# Side-chain replacements in an antibody against HypA

The target is the hydrogenase maturation nickel metallochaperone HypA: MDRDEPDMNTALMVDGNAVAGQLEQIFGRDMTMTIARCAGCARDAQLGALMAFIRGPGVVLRCPACQNAIARIVETPSAIYLEARGAAYLRMAPQG

The starting antibody Fv, numbered sequentially along each chain: VH: QVQLVQSGAEVKKPGASVKVSCKAFGYTFTYFYIHWVRQAPGQGLEWVGWINPYSGNTNYAQKFQGRVTMTRDTSISTAYMELSRLRSDDTAVYYCARDMDSAGALDIWGQGTMVTVSS VL: DIQMTQSPSSVSASVGDRVTIACRASESDLGLVNWYQQRPGKAPQLLIYANEALESGVPSRFSGSGSGTDFTLTINSLQPEDFATYYCQQEYDGTYTFGGGTKLEIK

A model of the two together, with the target as the first chain:
């Protein structure tokens, strides 16, 4: 029962593709191929390949190598908050 | 049920050390940071630091640098806080708490461990 | 250093009253503040996160608001179980800071 049943008080760990829609809502484009450089370990990963921890209206995207929090997304009734201080930079193609 | 269960109350003399444990139940221990927060009698909450249980990395409040060590044992889903060179103003309830990560909020708290430092 | 100043330090109120508790950050940063309730002899419990979002199981009479440096917690129809101490908290660059607390007492 508890092994296969989701617990609303635990994080769901998936990859960053699970939040592609939220990222597209924020950025106006598909962001899953965008490269993030982890500020914690300096490794590069696509946003779609990050570890996504989902709890209620919140998501944390973590570096798969060191689990440093690269980005945090919180959606409230009045706003969407994105924090990306854990990314040294994001690298994305110019919009055509 | 998601919960954090802490070790029992401690009585120590000045100059000693104390090590408090915090065992996690009902969730994947390595997915959430564990914080330690203390509360002296009749006082407010004071952040001590956090540990990332996956990596073992820590961050301590400046006040506690050099006196606190946070560790964990992932095989038993347990975090530890050790405070050395105790003095009377370290008398407090010490809580462990889980960080929900997304908003920097502490969503699950242990029951607290009373540490009393007296001569 | 980020400081969180709560006011008032205590308030006395009756069941059914509306109570507002303020929290001021010393600097404008991310603008995200979390609120905790601590009943006597108990551990704190998360009440509101990210300024305004209610934690699971928290009654709708609780609300949070604010931006910049000024944040508030409001209880719209005070119940007997709401007599507790309330703390605001902010995270900045991996460092966590609590306000000094507001004790809400029954009149």
């Amino acid at each position: 029962m508890d092994r296969d049943e989701p617990d609303m008080n635990t994080a769901l760990m998936v990859d960053g593709n699970a939040v592609a829609g939220q990222l597209e809502q924020i950025f106006g484009r598909d962001m899953t191929m965008t490269i993030a450089r982890c500020a914690g370990c300096a490794r590069d990963a696509q946003l779609g390949a990050l570890m996504a921890f989902i709890r209620g209206p919140g998501v944390v995207l973590r570096c798969p190598a060191c689990q440093n929090a690269i980005a945090r997304i919180v959606e409230t009734p009045s706003a969407i908050y994105l924090e990306a201080r854990g990314a040294a930079y994001l690298r994305m193609a110019p919009q055509g | 049920q998601v919960q954090l269960v802490q070790s029992g109350a401690e009585v120590k003399k000045p100059g000693a050390s104390v090590k408090v444990s915090c065992k996690a139940f009902g969730y994947t221990f390595t997915y959430f940071y564990i914080h330690w927060v203390r509360q002296a009698p009749g006082q407010g909450l004071e952040w001590v630091g956090w540990i990332n249980p996956y990596s073992g990395n820590t961050n301590y409040a400046q006040k506690f640098q050099g006196r606190v060590t946070m560790t964990r044992d992932t095989s038993i889903s347990t975090a530890y806080m050790e405070l050395s060179r105790l003095r009377s103003d370290d008398t407090a309830v010490y809580y462990c708490a889980r960080d929900m990560d997304s908003a920097g909020a502490l969503d699950i708290w242990g029951q607290g461990t009373m540490v009393t430092v007296s001569s | 250093d980020i400081q969180m100043t709560q006011s008032p330090s205590s308030v006395s109120a009756s069941v059914g009253d509306r109570v507002t508790i303020a929290c001021r950050a010393s600097e404008s940063d991310l603008g995200l503040v979390n609120w905790y309730q601590q009943r006597p002899g108990k551990a704190p419990q998360l009440l509101i996160y990210a300024n305004e979002a209610l934690e699971s199981g928290v009654p709708s009479r609780f609300s949070g608001s604010g931006s910049g440096t000024d944040f508030t917690l409001t209880i719209n129809s005070l119940q007997p179980e709401d007599f507790a101490t309330y703390y605001c908290q902010q995270e900045y660059d991996g460092t966590y800071t609590f306000g000094g607390g507001t004790k809400l007492e029954i009149k």

Every structure and binding outcome here comes from computation, and none from experiment.

## Heavy F32R, Y54T and R98T

The mutant combining heavy F32R, Y54T and R98T comes out behind the starting design in the prediction. Originally, heavy Phe32 rests against target Ala11, heavy Tyr54 meets target Gln67, and heavy Arg98 hydrogen-bonds to the backbone of target Asn9. The mutant cannot be placed reliably, so its contacts are unknown, and the starting sequence remains the working design.

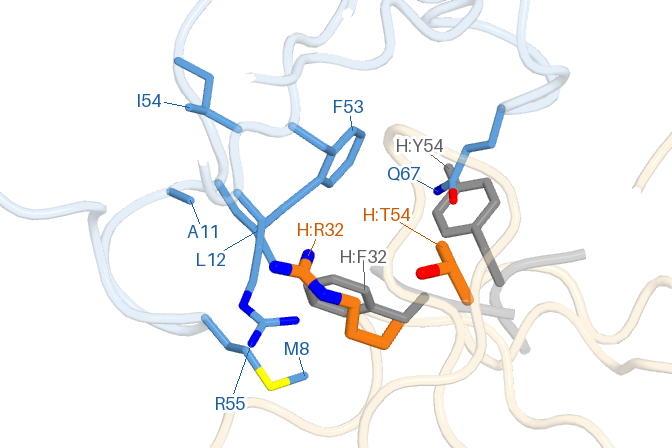
Heavy F32R and Y54T near target Ala11, Phe53 and Gln67, with old side chains in gray, new ones in orange and target residues in blue. In every panel, a dashed line is a polar contact in that particular model; the text counts only contacts that most of the models share.

## Heavy D107R

Heavy D107R is predicted to weaken binding and is dropped. Heavy Asp107 forms a salt bridge with target Arg55. Reversing its charge probably turns attraction into repulsion, although there is no dependable model of the mutant to confirm this.

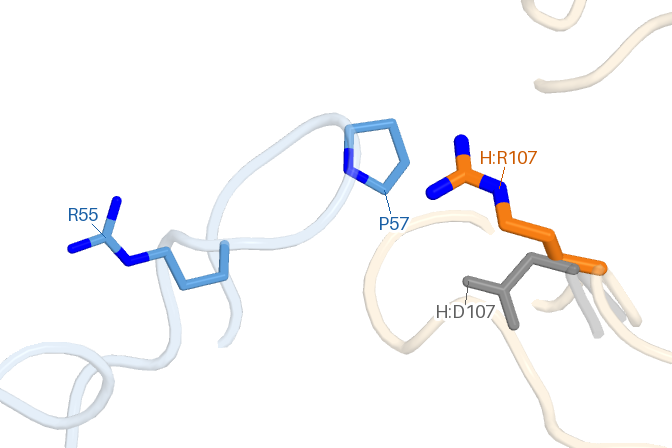
Heavy D107R beside target Arg55 and Pro57.

## Heavy M100E and light D93E

Pairing heavy M100E with light D93E leaves the prediction essentially unchanged. Where heavy Met100 leans on target Arg55, glutamate makes a backbone hydrogen bond, and light Glu93 lies against target Arg85, which the shorter aspartate only grazes. Heavy Asp107 loses its salt bridge, however, perhaps cancelling any gain. Neither replacement is kept.

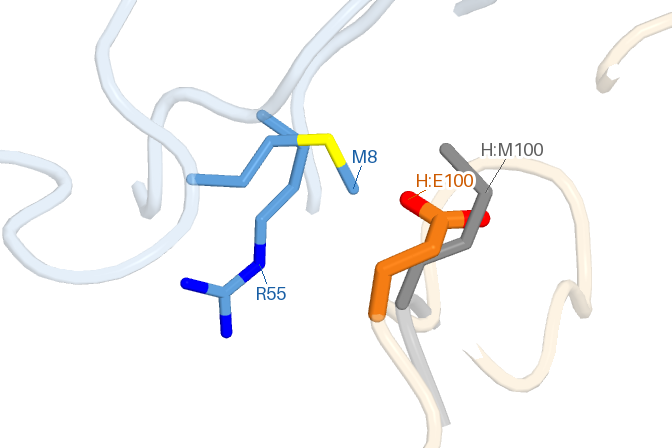
Heavy M100E with target Met8 and Arg55.

## Heavy G104Y

Heavy G104Y, in CDR-H3, is predicted to strengthen binding. Glycine scarcely reaches target Arg72, whereas tyrosine lies against it and hydrogen-bonds to target Arg72, Glu83 and Arg85. A ring tipped with a hydroxyl seems well suited to this charged patch, since it fills space and can both donate and accept hydrogen bonds.

Nearby, light Asp29 gains a salt bridge to target Arg85 and light Asn51 a hydrogen bond to target Tyr81, while light Glu91 loses its bridge to target Arg72. Heavy Tyr104 joins the working design.

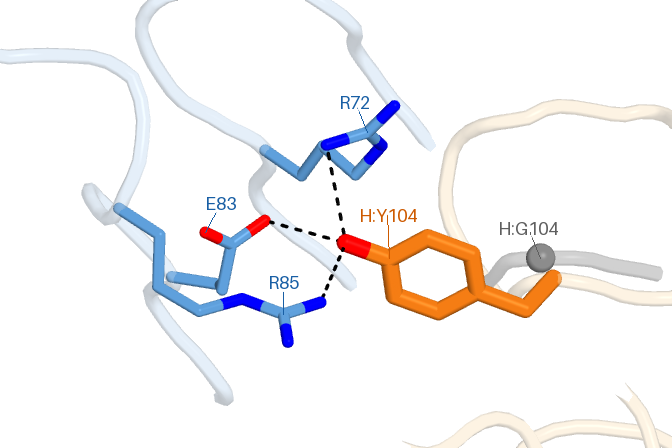
Heavy G104Y among target Arg72, Glu83 and Arg85.

## Heavy M100Q, D101Y and D107W

Together, heavy M100Q, D101Y and D107W are computed to be unfavorable. The glutamine and tryptophan reach target Gly56 and Pro57 from positions that have no stable contact in the working design. The tyrosine settles against target Val60 and Arg72 but gives up the salt bridge from heavy Asp101 to target Arg62.

The antibody also shifts, breaking the recent light Asp29 and Asn51 interactions. Extra packing apparently fails to repay the lost polar contacts, and the mutant is set aside.

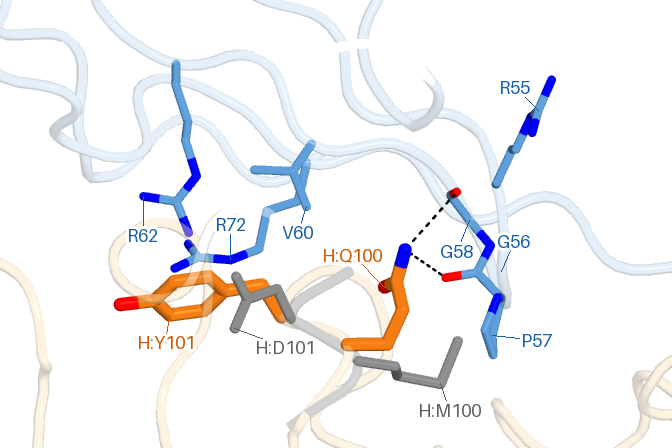
Heavy D101Y and M100Q near target Gly56, Pro57, Val60, Arg62 and Arg72.

## Heavy M100D and D101E, light A53I

Heavy M100D and D101E with light A53I are predicted to stabilize the complex. Heavy Asp100 forms a salt bridge with target Arg55, where methionine had no lasting contact. Heavy Glu101 keeps the bridge to target Arg62 and adds one to Arg72, plausibly through its longer reach. Light Ile53 meets target Pro57 and Thr76, which alanine did not engage.

The binding orientation moves too, so no single replacement can claim the credit. All three are carried forward.

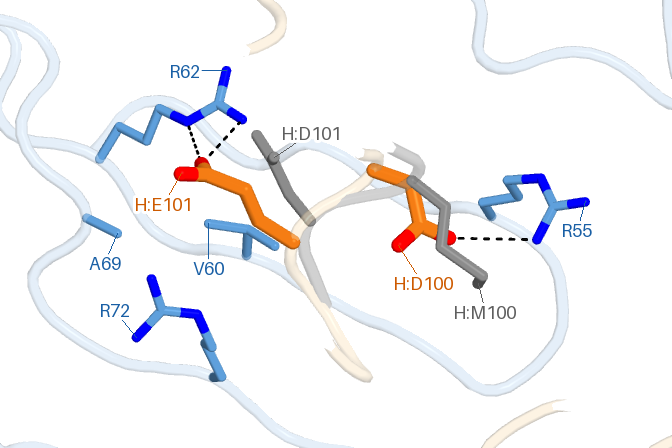
Heavy D101E and M100D with target Arg55, Arg62 and Arg72.

## Heavy Y54H, light L30H and E91W

With heavy Y54H and light L30H and E91W, the mutant falls far behind in the prediction and is discarded. In the working design, heavy Tyr54 hydrogen-bonds to the backbone of target Ala65 and touches target Cys66 and Gln67. Light Leu30 contacts target Glu83, and light Glu91 pairs with target Arg85. Trading that acid for a bulky ring could be costly, but the mutant's structure is too uncertain to assign blame.

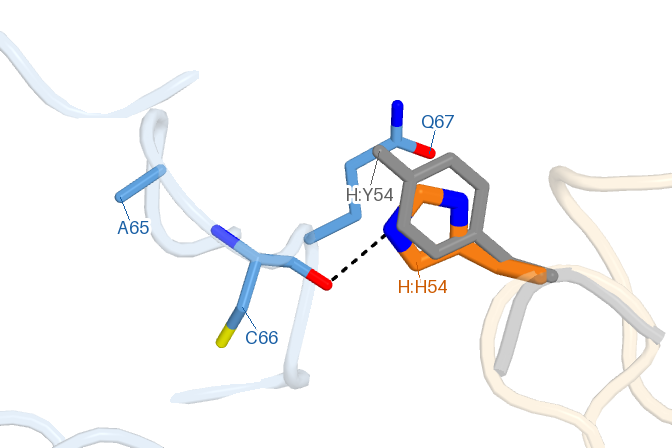
Heavy Y54H beside target Ala65, Cys66 and Gln67.

## Heavy D107I, light E52F and S56R

Heavy D107I plus light E52F and S56R is expected to hurt badly. In the working design, heavy Asp107 again bridges to target Arg55, light Glu52 hydrogen-bonds to target Thr76 and Ser78, and light Ser56 just brushes target Asp4. No trustworthy arrangement emerges for the mutant, but isoleucine and phenylalanine side chains cannot supply those polar bonds. The working design stands.

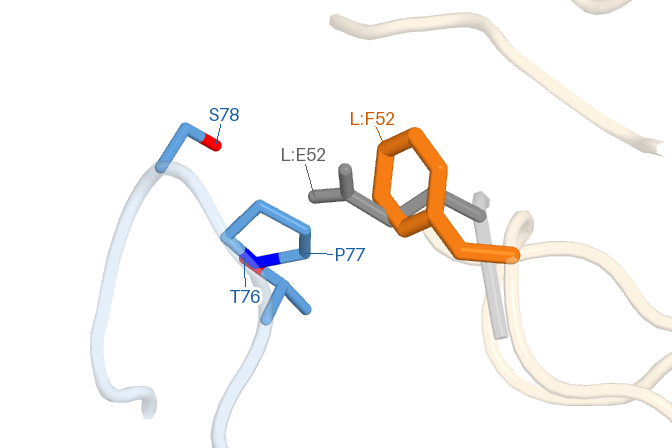
Light E52F at target Thr76, Pro77 and Ser78.

## Heavy T30K and Y31H, light A50S

Heavy T30K and Y31H with light A50S are predicted to weaken binding sharply and are not retained. Heavy Tyr31 sits against target Phe53 and Gln67 and makes a backbone hydrogen bond to target Arg62. Histidine keeps only Phe53 of these, while picking up target Met13, and heavy Glu101 loses its bridge to target Arg72. The other replaced positions hardly engage HypA before or after, which makes heavy Y31H the likeliest cause, though it is not tested alone.

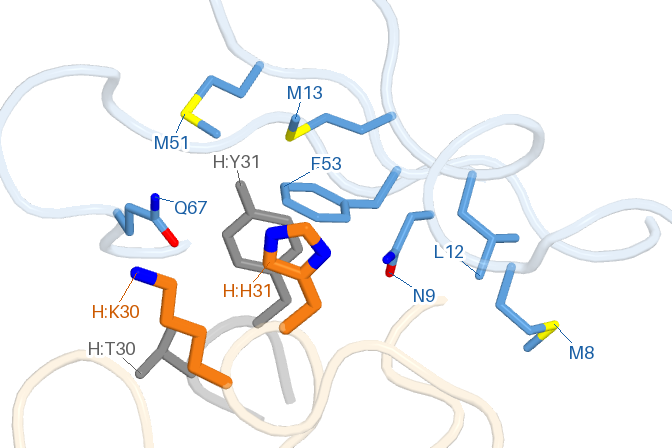
Heavy Y31H and T30K near target Met13, Phe53 and Gln67.

## Heavy Y54H and E101A

Combining heavy Y54H and E101A is predicted to destabilize the complex. The histidine holds on to target Gln67 but loses Ala65 and Cys66, and the alanine cannot form the salt bridges to target Arg62 and Arg72. As the antibody shifts, heavy Tyr104 also loses its hydrogen bonds to target Arg72 and Arg85, suggesting that these contacts depend on one another. Both replacements are dropped.

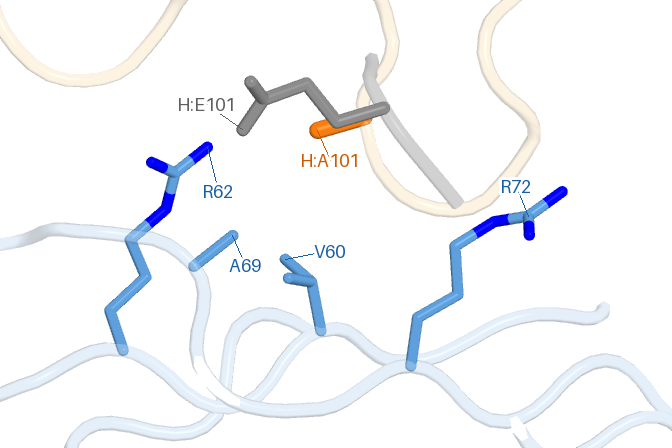
Heavy E101A with target Val60, Arg62, Ala69 and Arg72.

## Heavy E101Y and light E52Q

Heavy E101Y with light E52Q is computed to be strongly unfavorable and is rejected. The tyrosine lies against target Val60, Ala69 and Arg72 but forfeits the glutamate's salt bridges. Light Gln52 still touches target Pro77, yet loses the hydrogen bonds to target Thr76 and Ser78. Despite their similar size, an amide may be a poorer partner than a carboxylate for those hydroxyls.

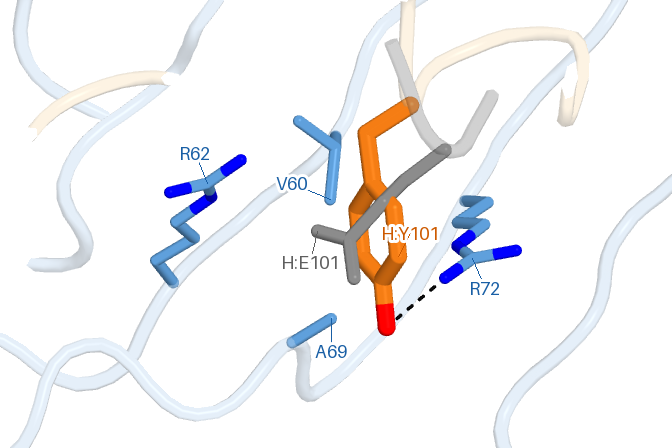
Heavy E101Y among target Val60, Arg62, Ala69 and Arg72.

## Heavy D100Q, light E55W and S56Y

The mutant carrying heavy D100Q and light E55W and S56Y comes out about level in the prediction. The salt bridges from heavy Asp100 and light Glu55 to target Arg55 disappear. In a shifted orientation, light Trp55 meets target Met8, and light Tyr56 reaches target Glu5, Pro6 and Met8. This aromatic packing may offset the lost charge pairs, but the working design stays as it is.

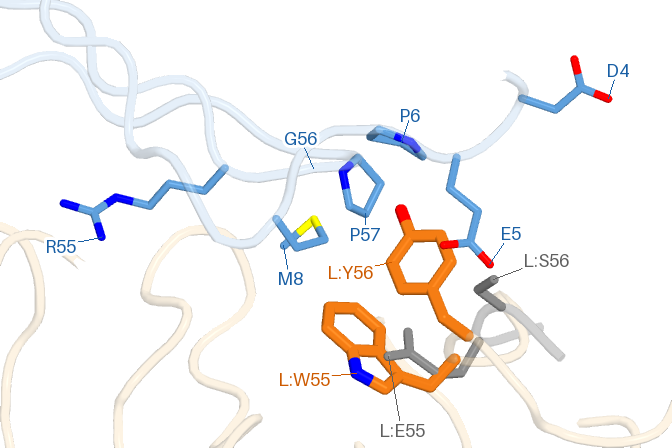
Light S56Y and E55W near target Glu5, Pro6, Met8 and Arg55.

## Heavy S102Y and Y104H, light E52Y

Heavy S102Y and Y104H with light E52Y are predicted to destabilize the complex severely and go no further. They replace the hydrogen-bonding side chains of heavy Tyr104 and light Glu52, and put a large ring where heavy Ser102 fits against target Gly58. Crowding and lost bonds are both plausible, but the mutant yields no reliable complex to inspect.

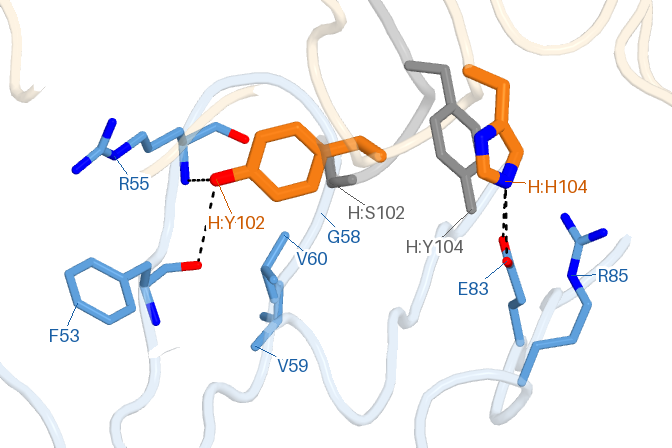
Heavy S102Y and Y104H with target Gly58, Val60, Glu83 and Arg85.

## Heavy S102A and light L30S

Heavy S102A and light L30S together come out ahead in the prediction, and both enter the working design. Alanine rests on target Gly58 just as serine did. Light Ser30 gives up the leucine's contact with target Glu83 and only skims target Tyr81. These contacts do not explain the gain.

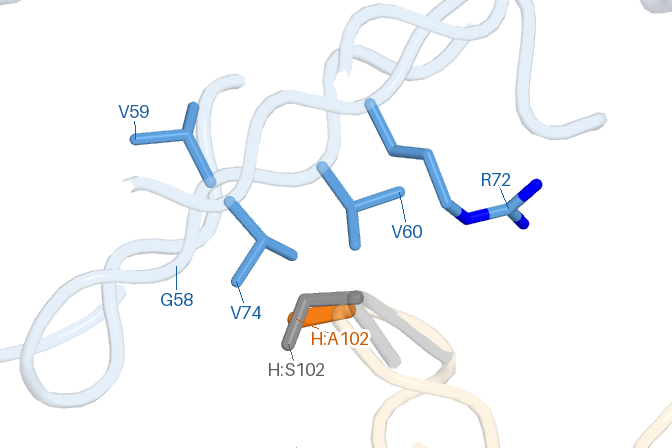
Heavy S102A beside target Gly58, Val59 and Val60.

## Light G94Y

Light G94Y makes no appreciable difference to predicted binding. The tyrosine lies against target Arg85, which glycine hardly reaches, but that contact alone appears to add little. The working design is unchanged.

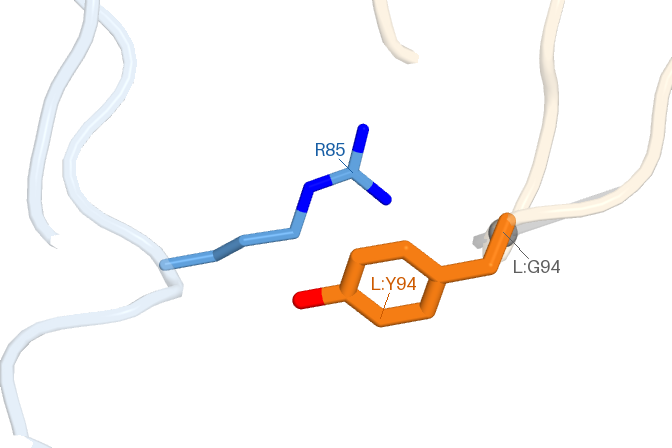
Light G94Y next to target Arg85.

## Heavy D99L, light G94Y and T95R

Heavy D99L with light G94Y and T95R is expected to help, and all three are kept. Light Tyr94 again meets target Arg85, while the other two positions make no sustained target contact before or after. CDR-H3 resettles: heavy Ala102 moves from target Gly58 to Ile54 and Arg55, heavy Glu101 gains contact with target Val60, and heavy Glu101 and Tyr104 lose hydrogen bonds to target Arg72.

Because light G94Y alone is neutral, the gain seems to need at least one of its companions, perhaps acting indirectly on loop shape.

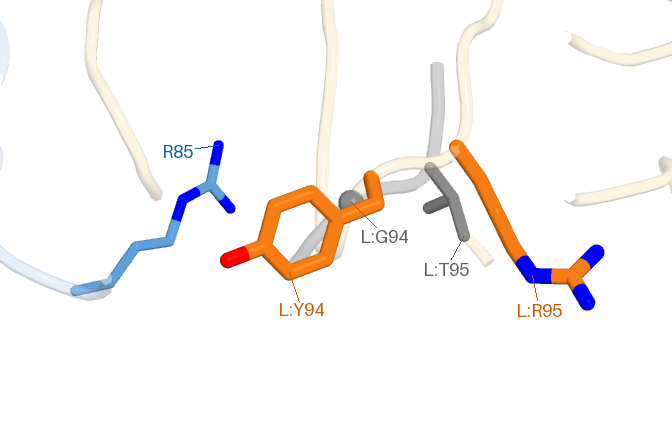
Light G94Y and T95R with target Arg85.

## Light D93N

With light D93N, the prediction stays about the same, and the replacement is not adopted. Aspartate and asparagine both sit at the fringe of target Arg85, so the charge here seems to matter little.

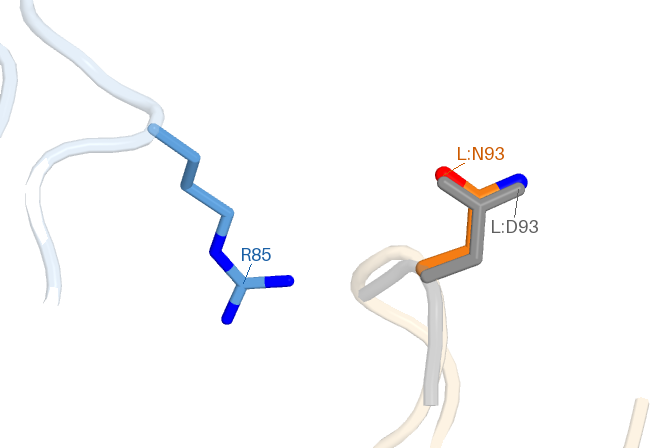
Light D93N near target Arg85.

## The resulting design

The best design overall carries heavy D99L, M100D, D101E, S102A and G104Y with light L30S, A53I, G94Y and T95R. It comes out far ahead of the start in the prediction, and its interface is modelled with confidence.

Its sequence: VH: QVQLVQSGAEVKKPGASVKVSCKAFGYTFTYFYIHWVRQAPGQGLEWVGWINPYSGNTNYAQKFQGRVTMTRDTSISTAYMELSRLRSDDTAVYYCARLDEAAYALDIWGQGTMVTVSS VL: DIQMTQSPSSVSASVGDRVTIACRASESDSGLVNWYQQRPGKAPQLLIYANEILESGVPSRFSGSGSGTDFTLTINSLQPEDFATYYCQQEYDYRYTFGGGTKLEIK

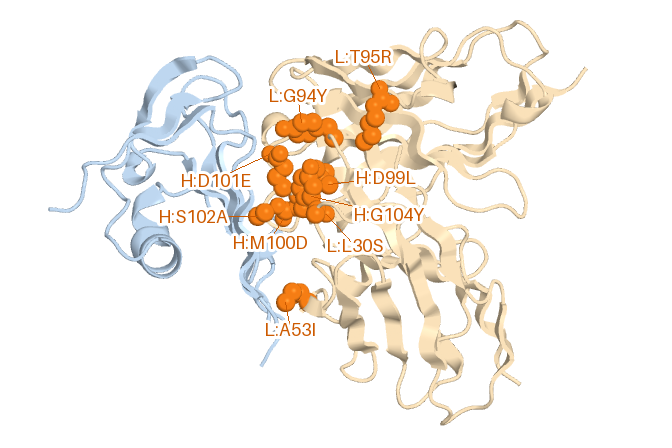
The final complex, with HypA in pale blue, the antibody in pale orange and side chains that differ from the start as orange spheres.

## What HypA wants from a binder

The predictions favor acidic side chains facing the target's arginines: heavy Glu101 at Arg62, light Glu91 at Arg85, and heavy Asp100, heavy Asp107 and light Glu55 around Arg55. Every mutant that removes the acid at heavy position 101 falls behind, though always alongside other replacements. Target Arg55 seems more forgiving, since some of its bridges can be traded for other contacts.

They also favor tyrosine at heavy position 104, against target Arg72 and Arg85, which is the only gain traced to a single replacement. Evidence from combined mutants supports keeping heavy Tyr31 and Tyr54 near target Phe53 and Gln67, light Glu52 at target Thr76 and Ser78, a hydrophobic side chain at light position 53 and a small one at heavy position 102.

The predictions argue against a positive charge at heavy position 107, histidine in place of the contacting tyrosines, and bulky rings in place of the acids at heavy position 101 and light positions 52 and 91. Added packing is expected to pay off most readily when those polar anchors stay in place.